# Editing an antibody Fv against a DUF6292 protein

The target is a DUF6292 domain-containing protein from Amycolatopsis.

Target sequence: MLTDPHSAAAKGLAQYLRLVARELGLDAAQGYYELDAPAGAYLDLQRRLAAFPTRNTALVWDEEHGWAVGVDSHSGLSLVVLSHLGERVLPPPEAVAAFVEAIFNGRWPGQARPSRLRRADAEDGLDAELAAYARVPVGHGRSEPVPA

Starting Fv, numbered sequentially along each chain: VH: EVQLQESGPSLVKPSQTLSLTCSVTGDSITKSYWSWIRKFPGNKLEYMGYIDYEGDRGYHPSLKSRISITRDTSKNQHYLQLSSVTTEDTATYYCANLEDFYWGEGTLVTVSA VL: DIVLTQSPATLSVTPGDSVSLSCRASQSVRILLHWYQQKSHESPRLLIKYADERESGIPSRFSGSGSGTDFTLSINSVETEDFGMYFCQQGLTLPTTFGGGTKLEIK

Predicted complex (target, then binder):
Amino acid sequence: MLTDPHSAAAKGLAQYLRLVARELGLDAAQGYYELDAPAGAYLDLQRRLAAFPTRNTALVWDEEHGWAVGVDSHSGLSLVVLSHLGERVLPPPEAVAAFVEAIFNGRWPGQARPSRLRRADAEDGLDAELAAYARVPVGHGRSEPVPA
Amino acid sequence: EVQLQESGPSLVKPSQTLSLTCSVTGDSITKSYWSWIRKFPGNKLEYMGYIDYEGDRGYHPSLKSRISITRDTSKNQHYLQLSSVTTEDTATYYCANLEDFYWGEGTLVTVSA
Amino acid sequence: DIVLTQSPATLSVTPGDSVSLSCRASQSVRILLHWYQQKSHESPRLLIKYADERESGIPSRFSGSGSGTDFTLSINSVETEDFGMYFCQQGLTLPTTFGGGTKLEIK
């Protein structure tokens, strides 16, 4: 389902990511996503944590573990994940934004270690939930995340 | 193959200023932040402070009235100055990059009359 | 400042024994807890970064575990070269801080 870039679920994922970027005041074009199983996404947060002044801070997502925040290496070739949101793979965009803002305010919600919330091949309604996002308007002039 | 090397006097008299140099090879000091750490005779480590890629500094609160960390980007070096030293400042001094886990070899500085 | 408390202060063992060293943080450091070995007259040597990631070139008998506030360094079958000081360090917040150390010594 997500491996088809023209499916309602794939279009819904792109829209969902755009809505998350909007809640963060970010340009979704600075992020990208992949539809291979497991599907995943990456968004540059455009901000830095005090303990990592030379590292970009990123918001990442995958369909098995959900959202997490991490820091890139100086080279950009690796990611050190600092906190996993947990609970749901597809929380409301405002919940994702609240998670990110809490981290930048020195509060560390979520989990230190990942939890597998679902398998990529699960028949648990994720595709339908994503497809519903394909109908949510984002507003004029919004950028789309770039497929990898 | 990033290498860090501390240099400076091994003996300093009380009330003087301790001055050390960290020479960095294999990477530019403008691409990270660089720290000073000291190890006291009882094997206790103390983080002293850092200088970052823009030249901004952060110091341990217990040292902030006596410490200065500076750099010379043309020499790829950064420097530690600790004023008004006492015998309690006797320690092995290390420079380090704690983001990428590089440490210098350390230099023992003894403060004695 | 985040205080790191290492225990025990000293651990006396015979080569071949397996040991665990503890580091407890005063507040969560997530996974930003690193372990170093320091032998006499040497610089600290990184063993484990990010709680459980072994640094390249470190023997597989060293392993790390934990997250949040409670961390463990394990040495399976201690060798004579392993005796020395072990420190934990947190890298989540400035100022970065170190534990008081655990001395691993021959029985």

All structures and binding outcomes here are computed predictions, and none has been checked by experiment.

## Heavy chain: S to G at position 32

Q: Heavy S32, in CDR-H1, only grazes target T54. What happens when it becomes glycine?

A: The predicted effect is negative, and the variant has no reliable pose. So faint a contact does not explain the drop.

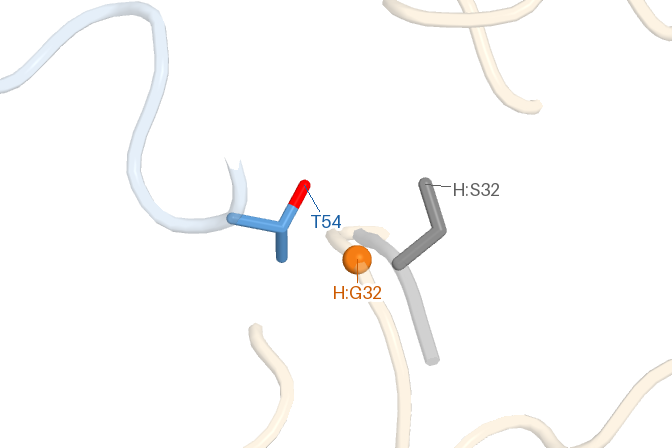
Heavy S to G at position 32 near target T54, with the old side chain gray, the new one orange and target residues blue. Dashes in these pictures mark polar contacts in a single prediction; the text counts only contacts that most of the models share.

## Light chain: I to A at position 31

Q: Light I31, in CDR-L1, rests against target A112 and R113. How does alanine compare?

A: It comes out behind in the prediction, with no dependable placement on the target. A lone methyl group probably cannot cover the surface that isoleucine does.

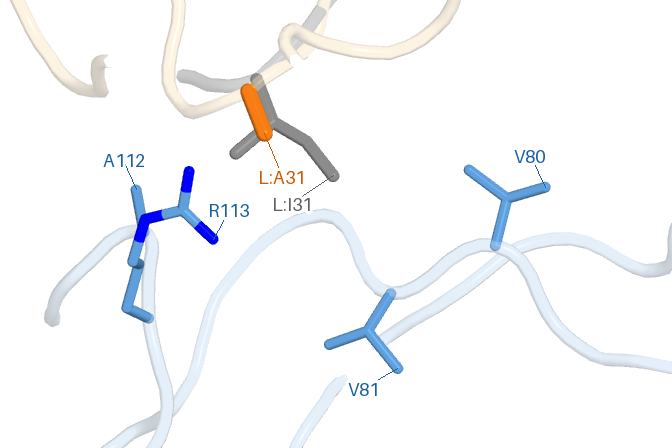
Light I to A at position 31, with target V80, V81, A112 and R113.

## Light chain: R to S at position 30

Q: Light R30, in CDR-L1, hydrogen-bonds to target S83 and the backbone of L82, W108, G110 and Q111, and lies against W108 and A112. What does serine do here?

A: Predicted binding is weaker, and no convincing pose emerges. Serine can form hydrogen bonds, but is likely too short to reach these partners.

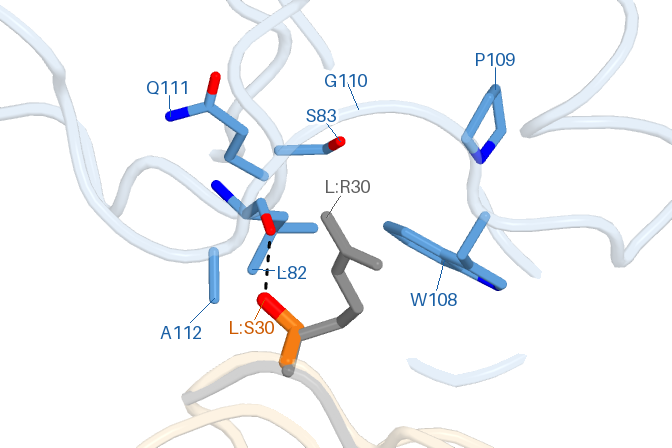
Light R to S at position 30, with target L82, S83 and W108 through A112.

## Heavy chain: Y to S at position 33, Y to P at position 53

Q: Heavy Y33 (CDR-H1) leans on target P53, while heavy Y53 (CDR-H2) contacts target P53 and T54 and hydrogen-bonds to the former's backbone. What if they become serine and proline, respectively?

A: This variant is a better predicted binder and replaces the starting design as the current lead. Heavy S33 skims target P53 and T54, heavy P53 sits against T54, and light L94 gains contact with target A50 and A51. Removing the bulky rings may let the Fv settle differently, though neither edit can be credited alone.

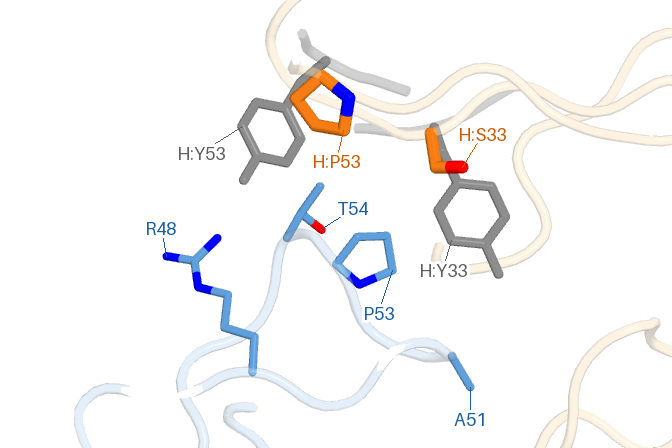
Heavy Y to S at position 33 and Y to P at position 53, with target R48, A51, P53 and T54.

## Light chain: Y to I at position 50

Q: Light Y50, in CDR-L2, covers V80 on a target strand. How does isoleucine fare there?

A: The predicted effect is strongly negative, leaving no trustworthy pose. Hydrophobicity alone seems insufficient, and the broad, flat ring may be what fits against target V80.

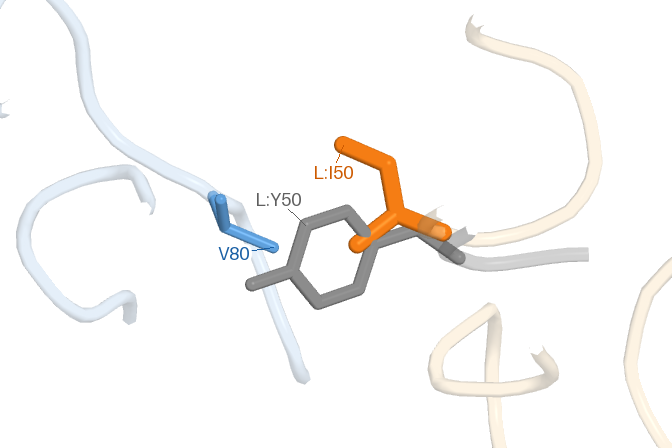
Light Y to I at position 50, with target V80.

## Light chain: R to Q at position 30

Q: Light R30 still hydrogen-bonds to target S83 and the backbone of L82, W108, G110 and Q111. What about glutamine?

A: It comes out far ahead in the prediction and joins the current lead. Light Q30 keeps the bonds to target S83 and the L82 backbone, plus packing against W108 and A112, while giving up the other backbone bonds. Glutamine plausibly offers the reach serine lacks without the cost of partly burying a charge.

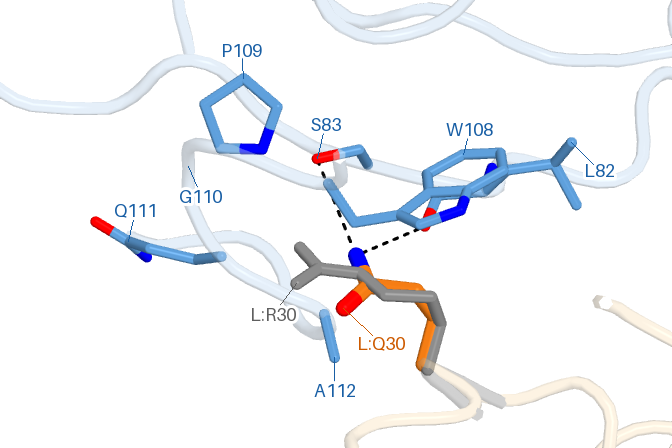
Light R to Q at position 30, with target L82, S83 and W108 through A112.

## Light chain: A to H at position 51, L to H at position 94

Q: Light A51 (CDR-L2) brushes target R113, and light L94 (CDR-L3) nestles against target A50 and A51. What does histidine at both sites do?

A: Predicted binding is much weaker, and the Fv cannot be placed with confidence. Histidine might crowd target R113 or suit the alanine patch poorly, but the two effects cannot be separated here.

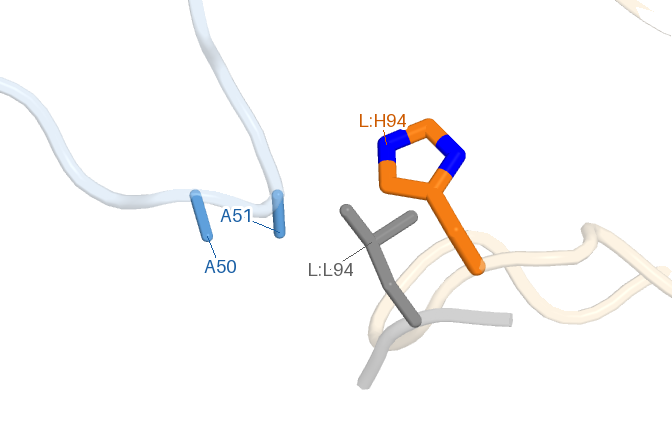
Light L to H at position 94, with target A50 and A51.

## Heavy S to R at position 32, light D to S at position 52

Q: Heavy S32 has only a glancing contact with target T54, whereas light D52 (CDR-L2) forms a salt bridge with target R113. What if they become arginine and serine, respectively?

A: The result is a poorer predicted binder. Both new residues only graze those partners, and heavy E99 loses its packing against target T54. The missing salt bridge is a likely cause, although the arginine may contribute.

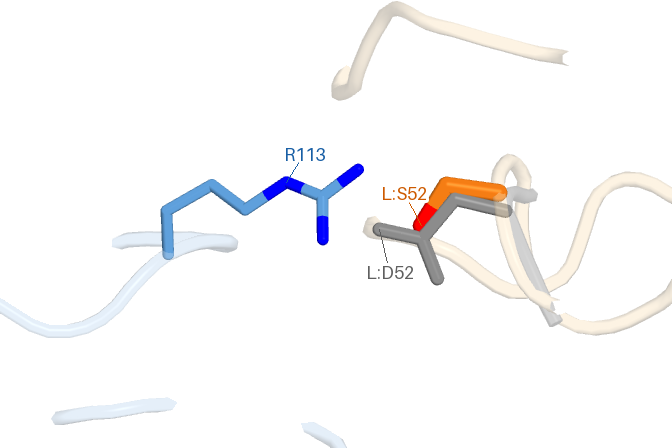
Light D to S at position 52, with target R113.

## Light chain: A to N at position 51

Q: Light A51 sits at the fringe of target R113. How does asparagine compare?

A: It falls far behind in the prediction. Light N51 itself hardly meets R113, but light I31 loses its packing there and light D52 its salt bridge. A new hydrogen bond from heavy E99 to the target T54 backbone does not compensate. A larger side chain here probably disturbs how its neighbors hold R113.

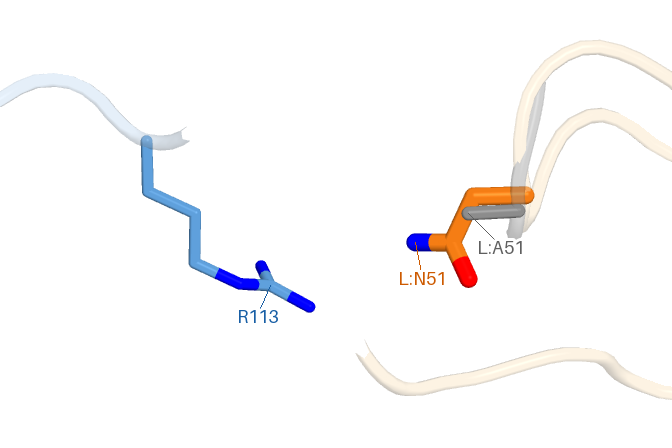
Light A to N at position 51, with target R113.

## Heavy E to K at position 99, light Q to M at position 30

Q: Heavy E99 (CDR-H3) lies against target P53 and T54, with a hydrogen bond to T54 and a backbone hydrogen bond to R55. Light Q30 bonds to target S83 and the L82 backbone. What follows from lysine and methionine in their respective places?

A: The predicted effect is sharply negative, with no credible pose. Lysine may be repelled by target R55, and methionine lacks glutamine's hydrogen-bonding amide. Either or both could be responsible.

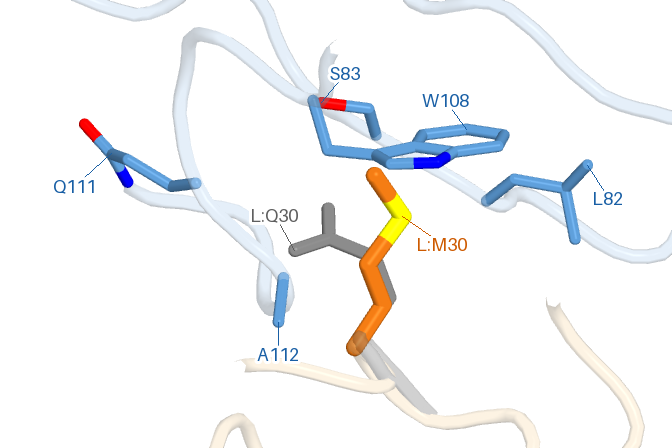
Light Q to M at position 30, laid onto the earlier design's pose, with target L82, S83, W108, Q111 and A112.

## Heavy P to T at position 53, light I to K at position 31

Q: In the current lead, heavy P53 meets target P53 and T54, and light I31 meets target A112 and R113. How do threonine and lysine, respectively, perform?

A: They make a much poorer predicted binder. Heavy T53 only skims its partners, and light K31 keeps A112 but loses R113, although heavy E99 gains a bond to the target T54 backbone. Repulsion between lysine and R113 is plausible, as is a looser CDR-H2 without proline.

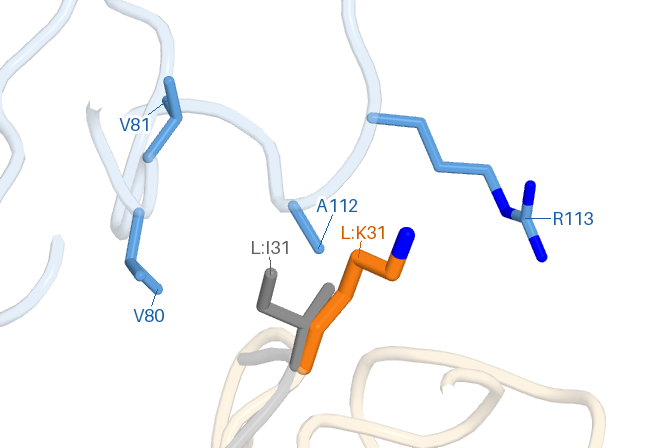
Light I to K at position 31, with target V80, V81, A112 and R113.

## Heavy chain: K to S at position 31

Q: Heavy K31, in CDR-H1, makes marginal contact with target T54. What does serine change?

A: Predicted binding is about the same, and the edit is not kept. Serine's contact is just as faint, suggesting that neither length nor charge matters much here.

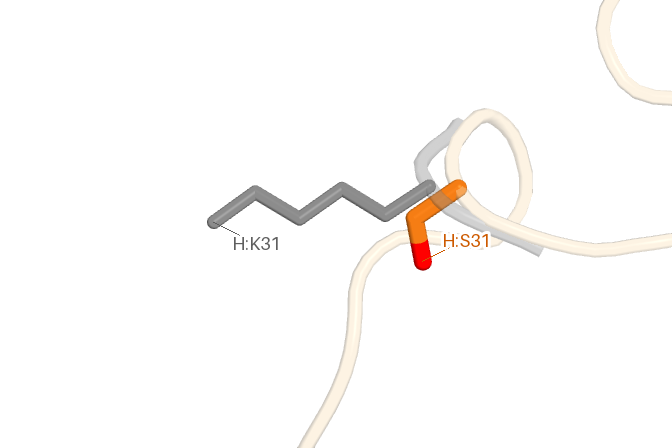
Heavy K to S at position 31, with no target residue close enough to draw.

## Light chain: L to N at position 94

Q: Light L94 covers target A50 and A51. What happens with asparagine, similar in size but polar?

A: Predicted binding is far weaker. Light N94 makes no lasting contact with the target. The alanine methyl groups seem to call for a nonpolar partner, which also fits the earlier histidine variant.

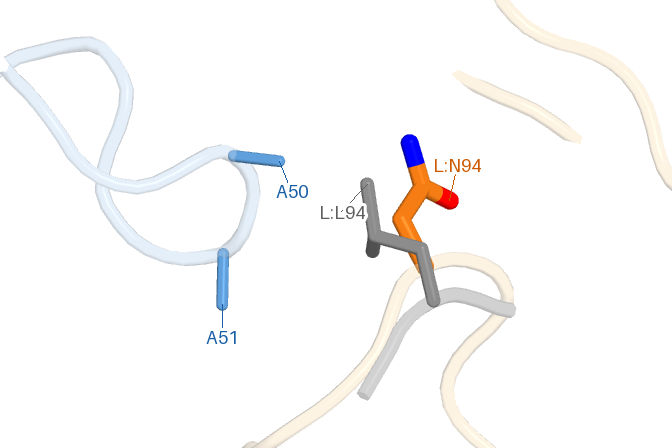
Light L to N at position 94, with target A50 and A51.

## Light chain: L to V at position 32

Q: Light L32, in CDR-L1, presses against target F52 and L82. How does the shorter valine fare?

A: The predicted effect is positive, and the edit is carried into the current lead. Light V32 keeps F52 but no longer packs against L82. The contacts alone do not explain the gain, though a compact side chain may fit with less strain.

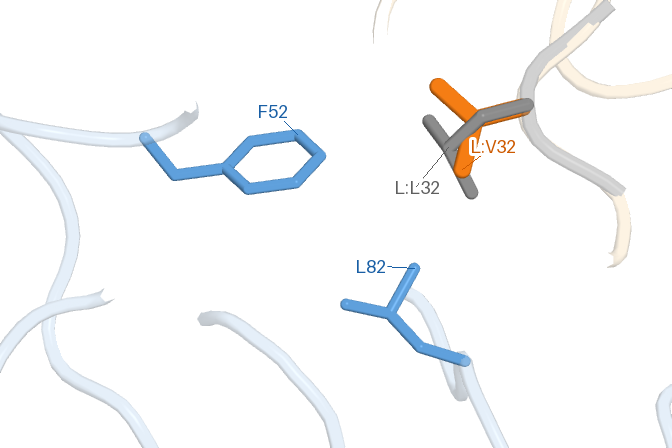
Light L to V at position 32, with target F52 and L82.

## Heavy D to M at position 100, light L to H at position 92

Q: Heavy D100 (CDR-H3) forms a salt bridge with target R55 and touches H74, while light L92 (CDR-L3) rests on target W108. What if they become methionine and histidine, respectively?

A: The variant comes out far behind in the prediction. Heavy M100 keeps H74 but loses the salt bridge, and light H92 stays on W108 and adds a hydrogen bond to it. Elsewhere, heavy P53 gains target P53 and light I31 loses target A112. The lost charge pair may outweigh the gains, but neither edit is tested alone.

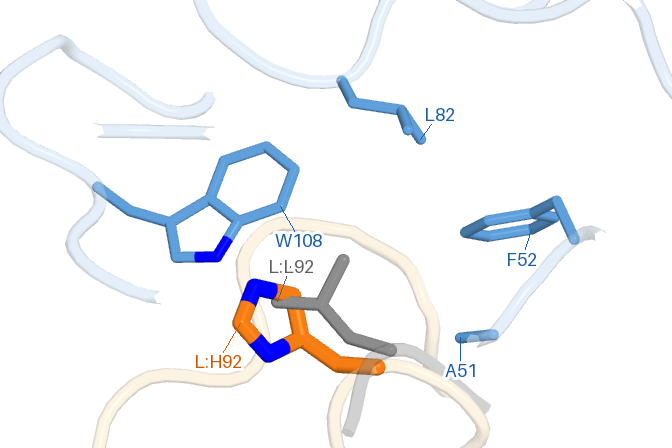
Light L to H at position 92, with target A51, F52, L82 and W108.

## Light chain: R to L at position 54

Q: Light R54, in CDR-L2, has no persistent contact with the target. What does leucine do?

A: The predicted effect is neutral, so the current lead stands. Leucine finds no steady partner either, probably because the position lies outside the interface.

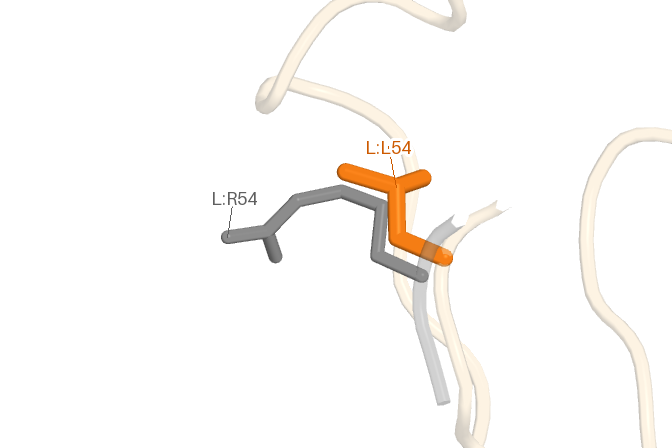
Light R to L at position 54, with no target residue near enough to show.

## Heavy chain: K to S at position 31, S to G at position 32

Q: Heavy K31 and S32 both brush target T54, and S32 also grazes target H74. How does a serine-glycine pair compare?

A: It comes out about level in the prediction and is not adopted. Both new residues skim T54, and heavy E99 gains packing against target F52. Glycine alone is unfavorable in the starting design, so its effect apparently depends on the surrounding sequence.

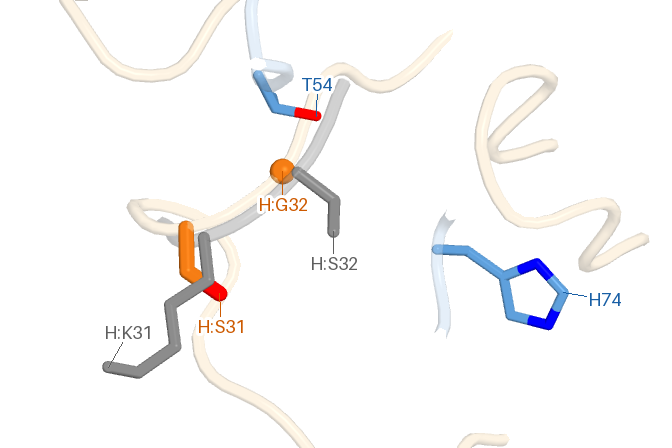
Heavy K to S at position 31 and S to G at position 32, with target T54 and H74.

## What this target wants from a binder

The best design overall is: VH: EVQLQESGPSLVKPSQTLSLTCSVTGDSITKSSWSWIRKFPGNKLEYMGYIDPEGDRGYHPSLKSRISITRDTSKNQHYLQLSSVTTEDTATYYCANLEDFYWGEGTLVTVSA VL: DIVLTQSPATLSVTPGDSVSLSCRASQSVQIVLHWYQQKSHESPRLLIKYADERESGIPSRFSGSGSGTDFTLSINSVETEDFGMYFCQQGLTLPTTFGGGTKLEIK

It carries heavy Y to S at position 33, heavy Y to P at position 53, light R to Q at position 30 and light L to V at position 32. Its predicted binding is far stronger than the starting design's, and its interface is modelled with confidence.

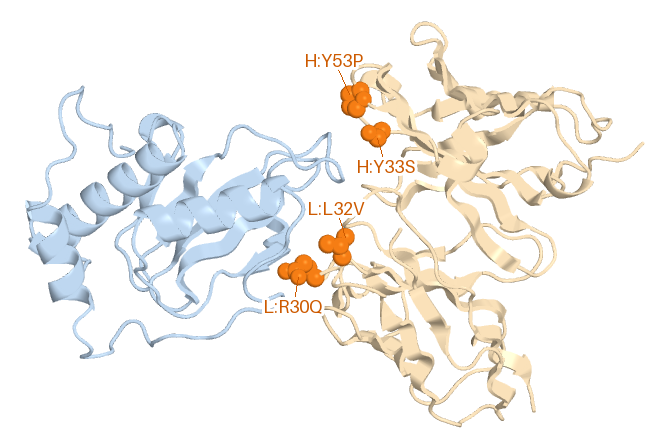
The whole final complex, with the target pale blue, the binder pale orange and side chains that differ from the start as orange spheres.

The predictions favor acidic partners for the target's arginines: heavy E99 and D100 at R55, and light D52 at R113, although each is edited only alongside another residue. Target R113 is also held by nonpolar light I31 and the framework residues light G66 and S67, with a small alanine preferred at light position 51.

At light position 30 they favor glutamine, a neutral amide that reaches the target L82 backbone and lies against W108 and A112. Nonpolar surfaces call for well-fitted hydrophobic groups: compact light V32 on target F52, aromatic light Y50 on V80, light L92 on W108, and light L94 on A50 and A51. Near target P53 and T54, heavy S33 and P53 together are preferred to two tyrosines.

The predictions argue against very short side chains at light positions 30 and 31, isoleucine in place of the ring at light 50, larger polar residues at light 51, polar ones at light 94, and variants that give up the salt bridges.